# Reshaping a minibinder against 2-hydroxychromene-2-carboxylate isomerase

The surface this binder covers is a patch of helices and short loops, where hydrophobic side chains lie among charged and polar ones. It belongs to 2-hydroxychromene-2-carboxylate isomerase from Paramagnetospirillum, and the sequence shown may be one domain of the protein. Every structure here, and every gain, loss or lack of change in binding, is computed rather than measured.

Target sequence: MTQPVEFYFDFASPYGYFASLEVDELVAAFGREVAWKPIMIGSAFKASGNLPLVSQPMKGEYSRHDWERVARLMGAPYRLPDPFPVPALPPSRAYWWLEGRDKDLARSYARAVYLAYFAENMDISSPEVACALGVPLGIDPDEMAAAIQSPQWKGRLKEETEAAIAKGVFGSPFFLVDGEGFWGADRLWMVGAWLEKGGW

Starting binder sequence: MDLKELAEILIKKRLEISSLDSAKKMKKIIKEVIEEGEDILSEEQMDQLQEIYDQLEQYIELIDELQKKKGRR

The 73-residue minibinder meets the target with a loop, residues 14 to 19, and with its third helix. Each design is made from the best one so far, the incumbent, and compared with it.

## E16R + Q55D

What happens when the binder takes E16R in its loop and Q55D in helix 3? The design is predicted to bind far more weakly. In the incumbent, E16 forms a salt bridge with target R111 and a hydrogen bond with target S108, while Q55 only grazes target V135, P136 and G138. The variant has no reliable placement on the target. Arginine facing R111 would turn attraction into repulsion, a plausible cause, though Q55D may contribute.

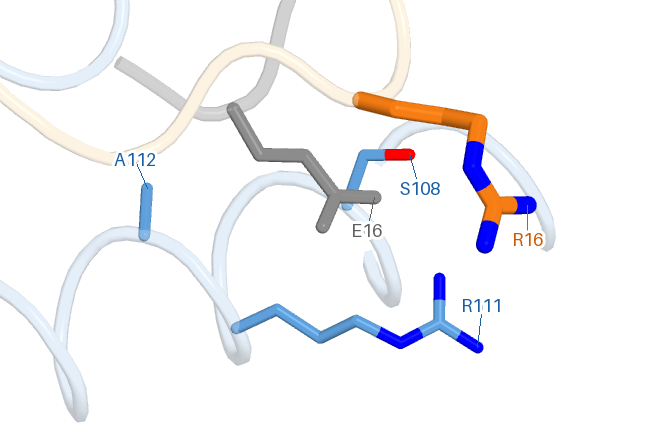
E16R near target S108, R111 and A112, with the old side chain in gray, the new one in orange and target residues in blue. Dashes in these pictures mark polar contacts in a single prediction; a bond that most other predictions lack is treated as absent in the text.

## L15G

How does the binder fare with glycine at loop position 15? L15G is predicted to impair binding. The leucine rests against target P136, and without it the binder's position becomes uncertain. Glycine has no side chain to cover the proline ring and also makes a backbone more flexible, so either effect could be responsible.

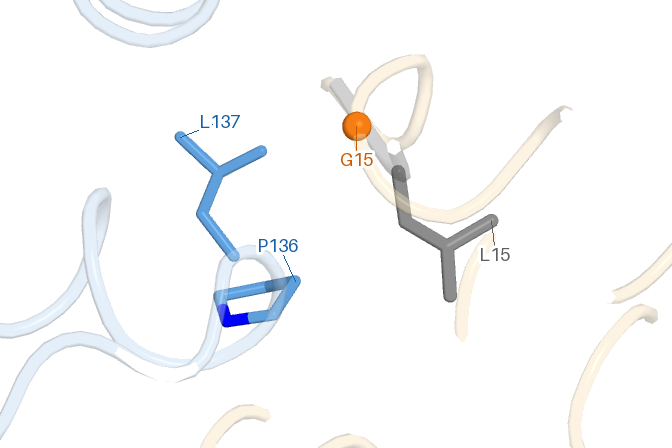
L15G beside target P136 and L137.

## E16M

Can methionine stand in for the binder's E16? E16M is predicted to impair binding severely, and no dependable complex emerges. Methionine has similar reach, but it cannot form the salt bridge to target R111 and is a poor hydrogen-bond partner for S108. Since this replacement comes alone, it suggests that losing the carboxylate is costly even without adding a positive charge.

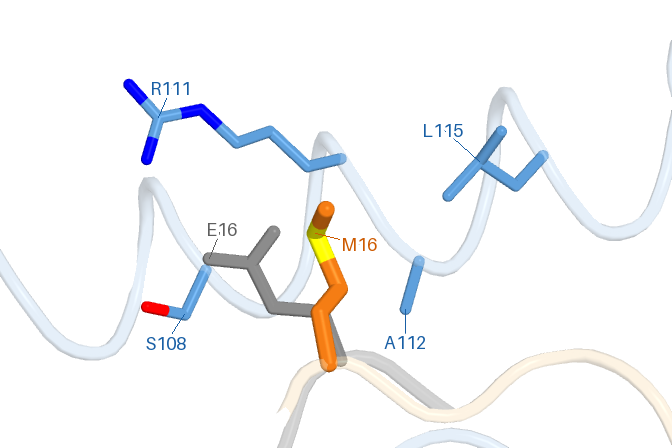
E16M with target S108, R111, A112 and L115.

## S18K

What does lysine do at position 18 of the binder loop? With S18K, the design is predicted to bind much more weakly. The small serine sits against target L115 and A116, whereas the lysine variant cannot be placed with confidence. A long, charged side chain probably finds too little room on this nonpolar stretch of helix.

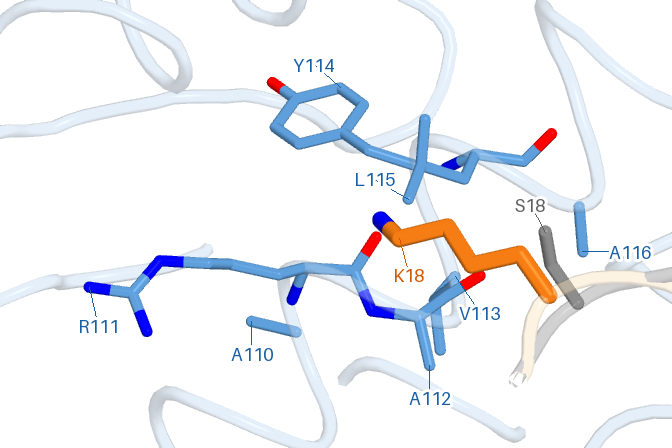
S18K laid onto the earlier design's pose, near target R111, A112, L115 and A116.

## R14Y

How does tyrosine compare with arginine at the start of the binder loop? R14Y is predicted to impair binding greatly. R14 makes a salt bridge with target D102 and lies along L105 and S108. Tyrosine offers a ring for packing but no positive charge, and the lost ion pair may explain why the model finds no convincing arrangement.

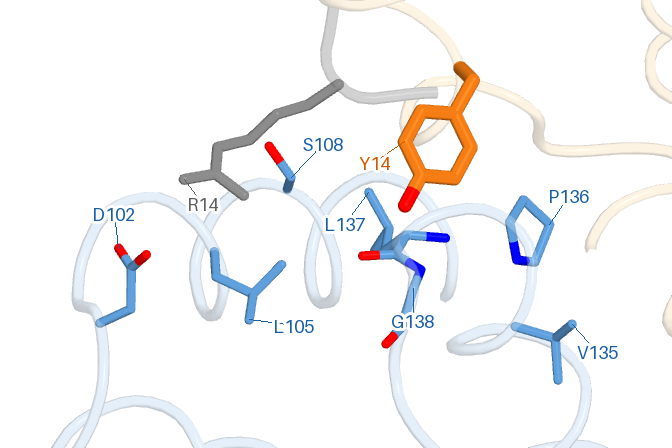
R14Y laid onto the earlier design's pose, near target D102, L105 and S108.

## R14A + E16R

What follows from combining R14A and E16R in the binder loop? The pair is predicted to bind far more weakly, with no trustworthy pose. Alanine cannot reach target D102 as R14 does, and arginine at 16 carries the same charge as target R111. The partners for both salt bridges go at once, so the loss cannot be divided between them.

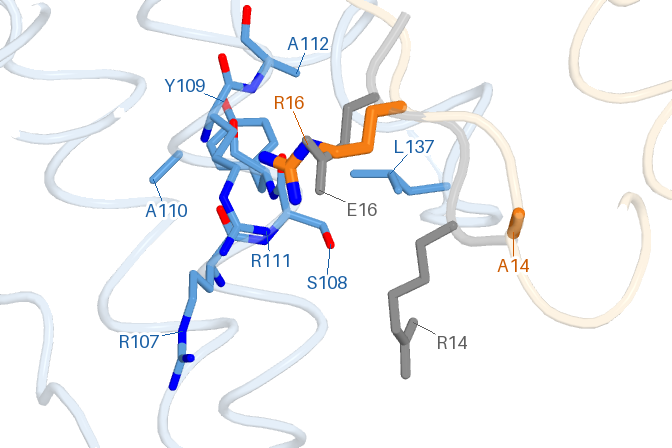
R14A + E16R laid onto the earlier design's pose, near target S108, R111 and A112.

## E16Y + L62F

What about two aromatic replacements, E16Y in the binder loop and L62F in helix 3? Together they are predicted to impair binding sharply, leaving the complex poorly defined. Tyrosine lacks the charge that pairs E16 with target R111. L62 rests on target A132, where a rigid ring might fit less well. The earlier E16M result makes position 16 a suspect, but does not clear L62F.

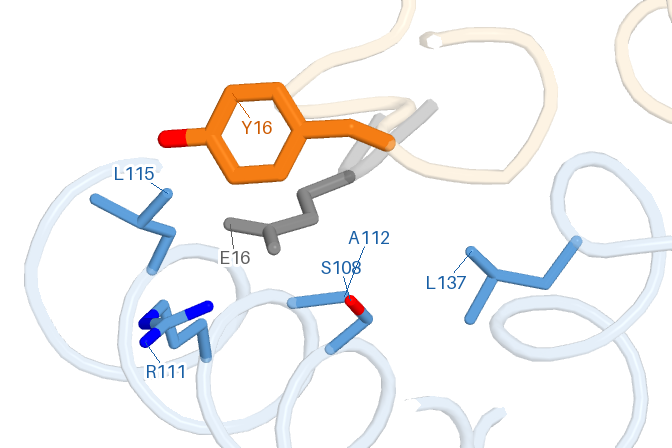
E16Y near target S108, R111, A112 and L115.

## L62V

How does valine serve at position 62 of the binder's third helix? L62V is predicted to bind much more weakly, and its placement is unreliable. Valine is still hydrophobic, but it is shorter than leucine and less comfortable in a helix. It may fail to reach target A132, suggesting that shape matters here as well as hydrophobicity.

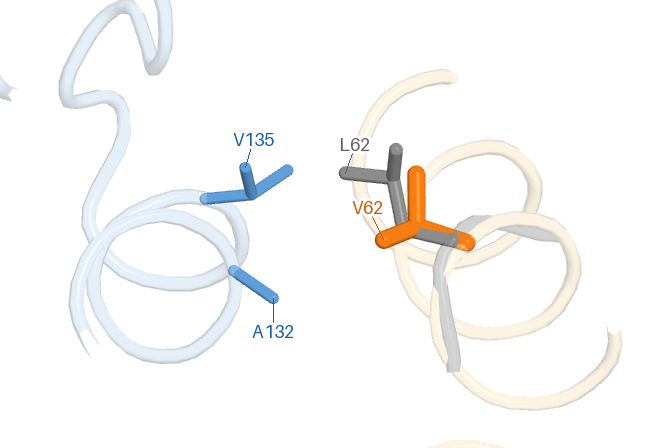
L62V beside target A132 and V135.

## Y59F + E65K

What comes of Y59F and E65K, both in the binder's third helix? This design is predicted to bind more tightly, and it becomes the incumbent. Y59 lies against target A132, L133, V135 and P136, and F59 keeps all of these except V135. Position 65 makes no lasting target contact as either glutamate or lysine.

Dropping the hydroxyl may suit such a nonpolar patch, while the charge reversal could act on the binder's own helix or at longer range. Neither replacement is tried alone, so they share the credit.

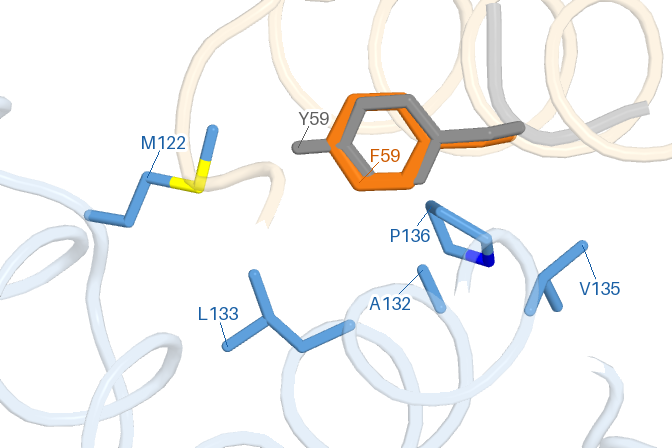
Y59F among target M122, A132, L133, V135 and P136.

## E16T + Q58S

How does the new incumbent respond to E16T in its loop and Q58S in helix 3? The combination is predicted to impair binding heavily, and the model cannot settle on a pose. Threonine is polar, but too short and uncharged to reproduce the E16 salt bridge with target R111. Serine may also give up the contact that Q58 makes with target V135.

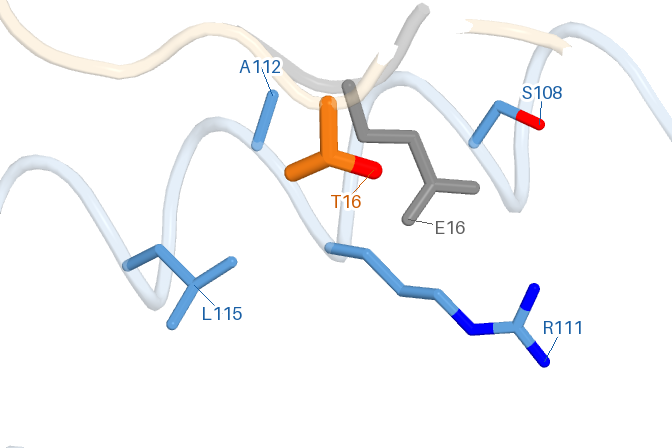
E16T near target S108, R111, A112 and L115.

## R14S + Q55M

What is the effect of R14S in the binder loop with Q55M in helix 3? The design is predicted to bind far more weakly, with no credible placement. Serine lacks the charge and length that let R14 engage target D102 and L105. Q55 now lies against target V135, which methionine could in principle suit, but any benefit is hidden in the joint result.

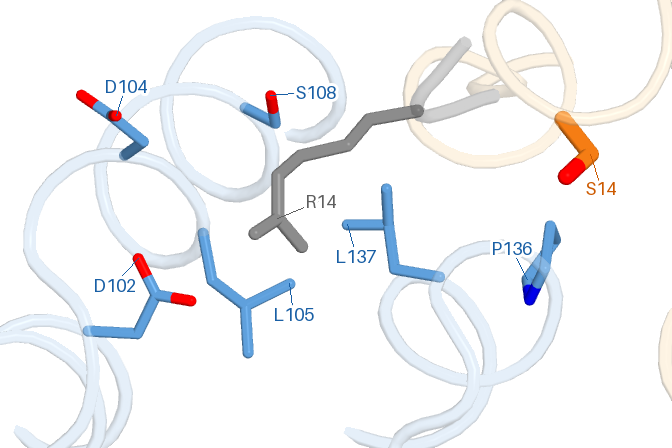
R14S laid onto the earlier design's pose, near target D102, L105 and S108.

## R14K + L66F

Do R14K in the binder loop and L66F in helix 3 change the picture? They are predicted to impair binding severely, and the pose is again uncertain. Lysine keeps the positive charge but lacks the flat, forked tip that arginine offers target D102. Phenylalanine adds bulk where L66 meets target E128 and V129. Either could be the cause, so this does not establish that lysine alone is unsuitable.

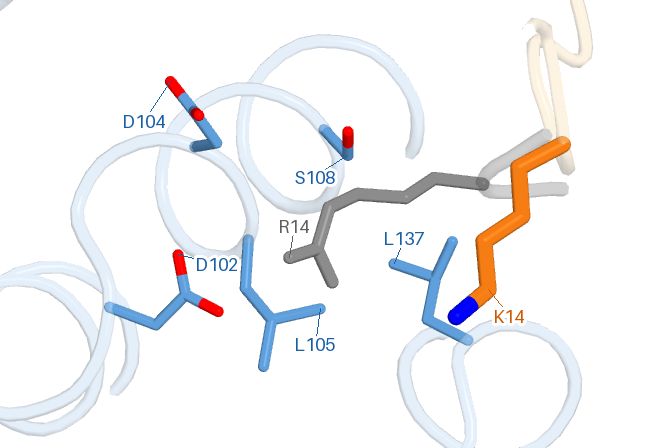
R14K near target D102, D104, L105 and S108.

## Q55N + Q58K

What happens when two glutamines in the binder's third helix change, as Q55N + Q58K? The pair is predicted to improve binding, and both replacements pass into the new incumbent. Positions 55 and 58 touch target V135 before and after, so the contacts do not explain the gain. Lysine's hydrocarbon stem can lie on valine while its charge stays in water, but neither replacement can be credited separately.

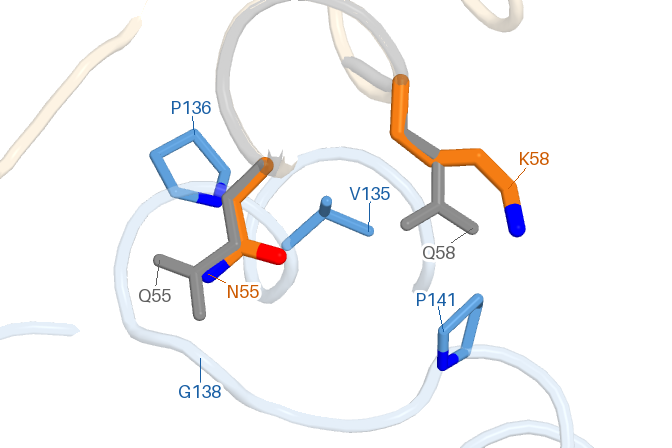
Q55N + Q58K near target V135, P136, G138 and P141.

## L15R + E16R

How do neighboring arginines, L15R + E16R, fare in the binder loop? This design is predicted to bind much more weakly and has no well-defined pose. In the incumbent, L15 only brushes target P136 and L137, nonpolar residues that offer little to a charge. R16 again removes the acidic partner of target R111, which may be enough to account for the loss.

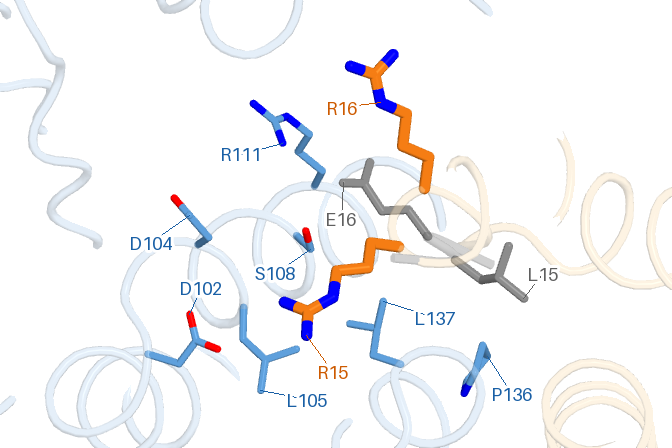
L15R + E16R near target S108, R111, P136 and L137.

## L15E + L62F

What does L15E in the binder loop do alongside L62F in helix 3? The two are predicted to impair binding greatly, and no reliable complex is found. Glutamate would bring a charge next to target P136 and L137, and phenylalanine could crowd the spot where L62 meets target A132. Both designs containing L62F fare poorly, but each also carries a loop replacement.

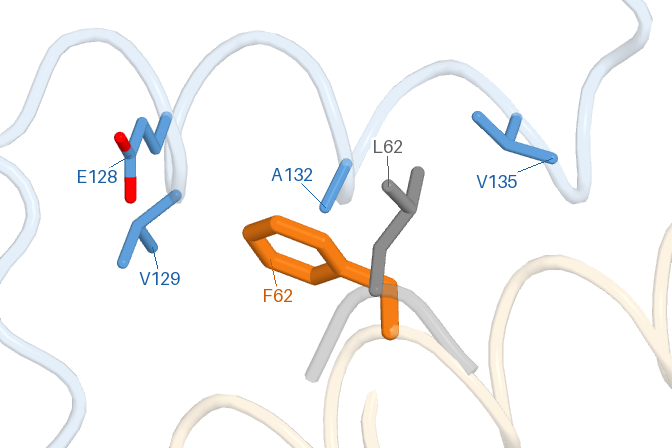
L62F near target E128, V129, A132 and V135.

## E16D + I17V

What if two binder loop residues each lose one carbon, in E16D + I17V? The design is predicted to bind far more weakly. D16 keeps the negative charge but loses the salt bridge to target R111 and the hydrogen bond to S108, touching L115 instead. V17 stays against target P136, as I17 does.

Elsewhere, binder S18 gains contact with target A112 and F59 with V135, while I63 loses A132. The likeliest reading is that aspartate is too short for glutamate's job, though I17V may play a part.

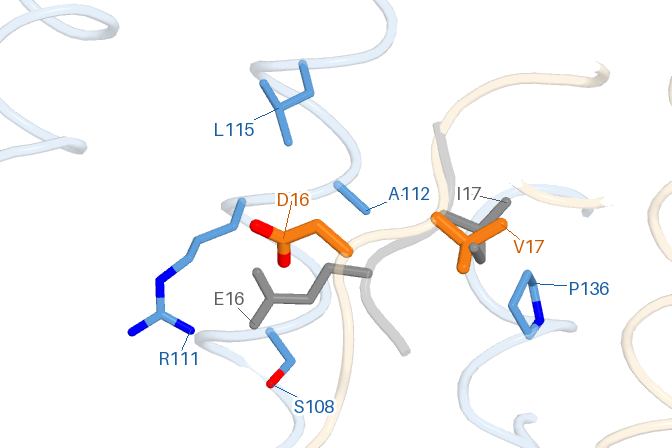
E16D + I17V with target S108, R111, A112, L115 and P136.

## S19T

Does an added methyl group matter at the end of the binder loop? S19T is predicted to impair binding by a wide margin. Serine and threonine both touch target E120, and binder F59 even gains contact with target V135, so the contacts leave the loss unexplained. Threonine's branching might disturb the loop's preferred shape.

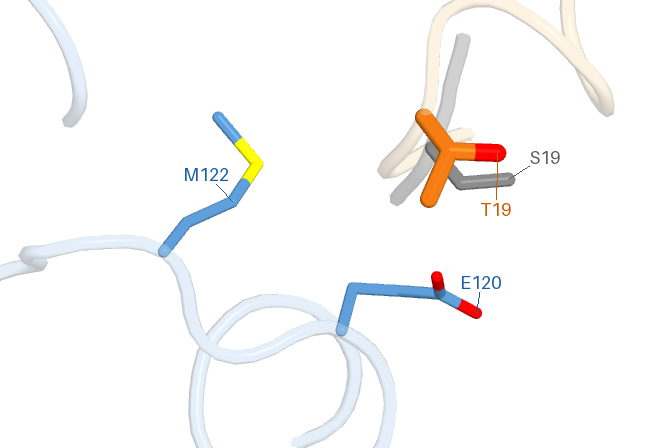
S19T beside target E120 and M122.

## L15F

How does phenylalanine perform at position 15 of the binder loop? L15F is predicted to bind more tightly and becomes the incumbent. Where leucine only skims target P136 and L137, F15 sits firmly against P136. Aromatic rings stack well on proline, which plausibly explains the gain and fits the loss seen with glycine. Binder F59 also reaches target V135, but that contact appears in designs predicted to be much weaker too.

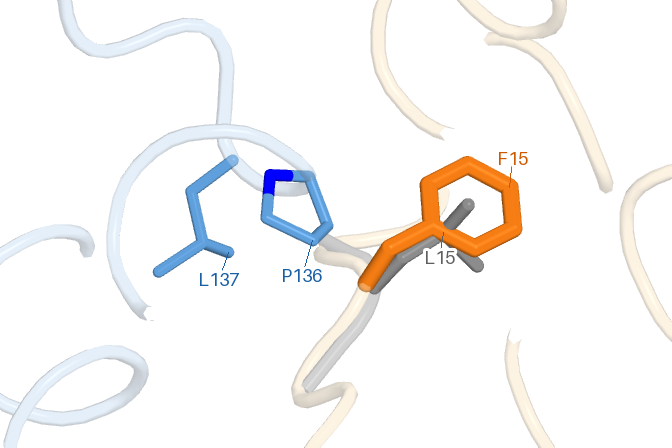
L15F beside target P136 and L137.

## The resulting binder

The best design overall carries L15F + Q55N + Q58K + Y59F + E65K. It is predicted to bind far more tightly than the starting binder, and its interface is modelled with confidence.

Final binder sequence: MDLKELAEILIKKRFEISSLDSAKKMKKIIKEVIEEGEDILSEEQMDQLQEIYDNLEKFIELIDKLQKKKGRR

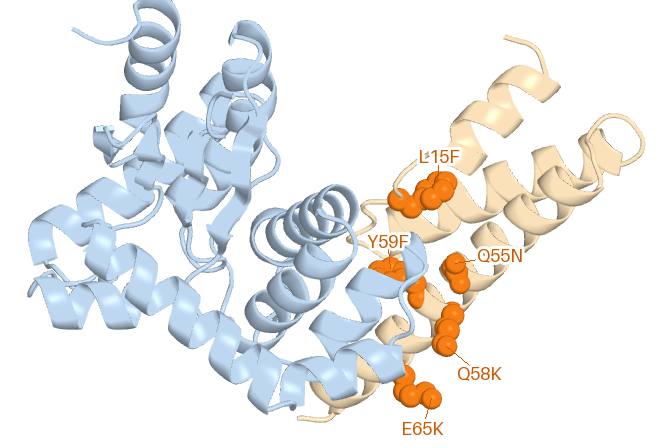
The whole final complex, with the target in pale blue, the binder in pale orange and the side chains that differ from the start as orange spheres.

## What this target asks of a binder

In the binder loop, the predictions favor two opposite charges: R14 for target D102, and E16 for target R111 and S108. Every design that alters either is predicted to bind far more weakly, although only R14Y and E16M test these positions alone. The predictions also favor an aromatic ring at 15, which covers target P136 along with binder I17, and small serines at 18 and 19, against target L115, A116 and E120.

In helix 3, they favor a hydrophobic face. Binder F59 covers target A132, L133, V135 and P136; L62 meets A132; I63 meets M122 and A132; and L66 meets E128 and V129. Binder N55 and K58 lie against target V135, with K58 also reaching P141. These two are supported only as a pair, as are F59 and K65.

The predictions argue against removing either loop charge, putting glycine at 15, enlarging the serines or shortening L62. Charges at 15, aspartate at 16 and rings at 62 or 66 also look unpromising, though they appear only alongside other replacements.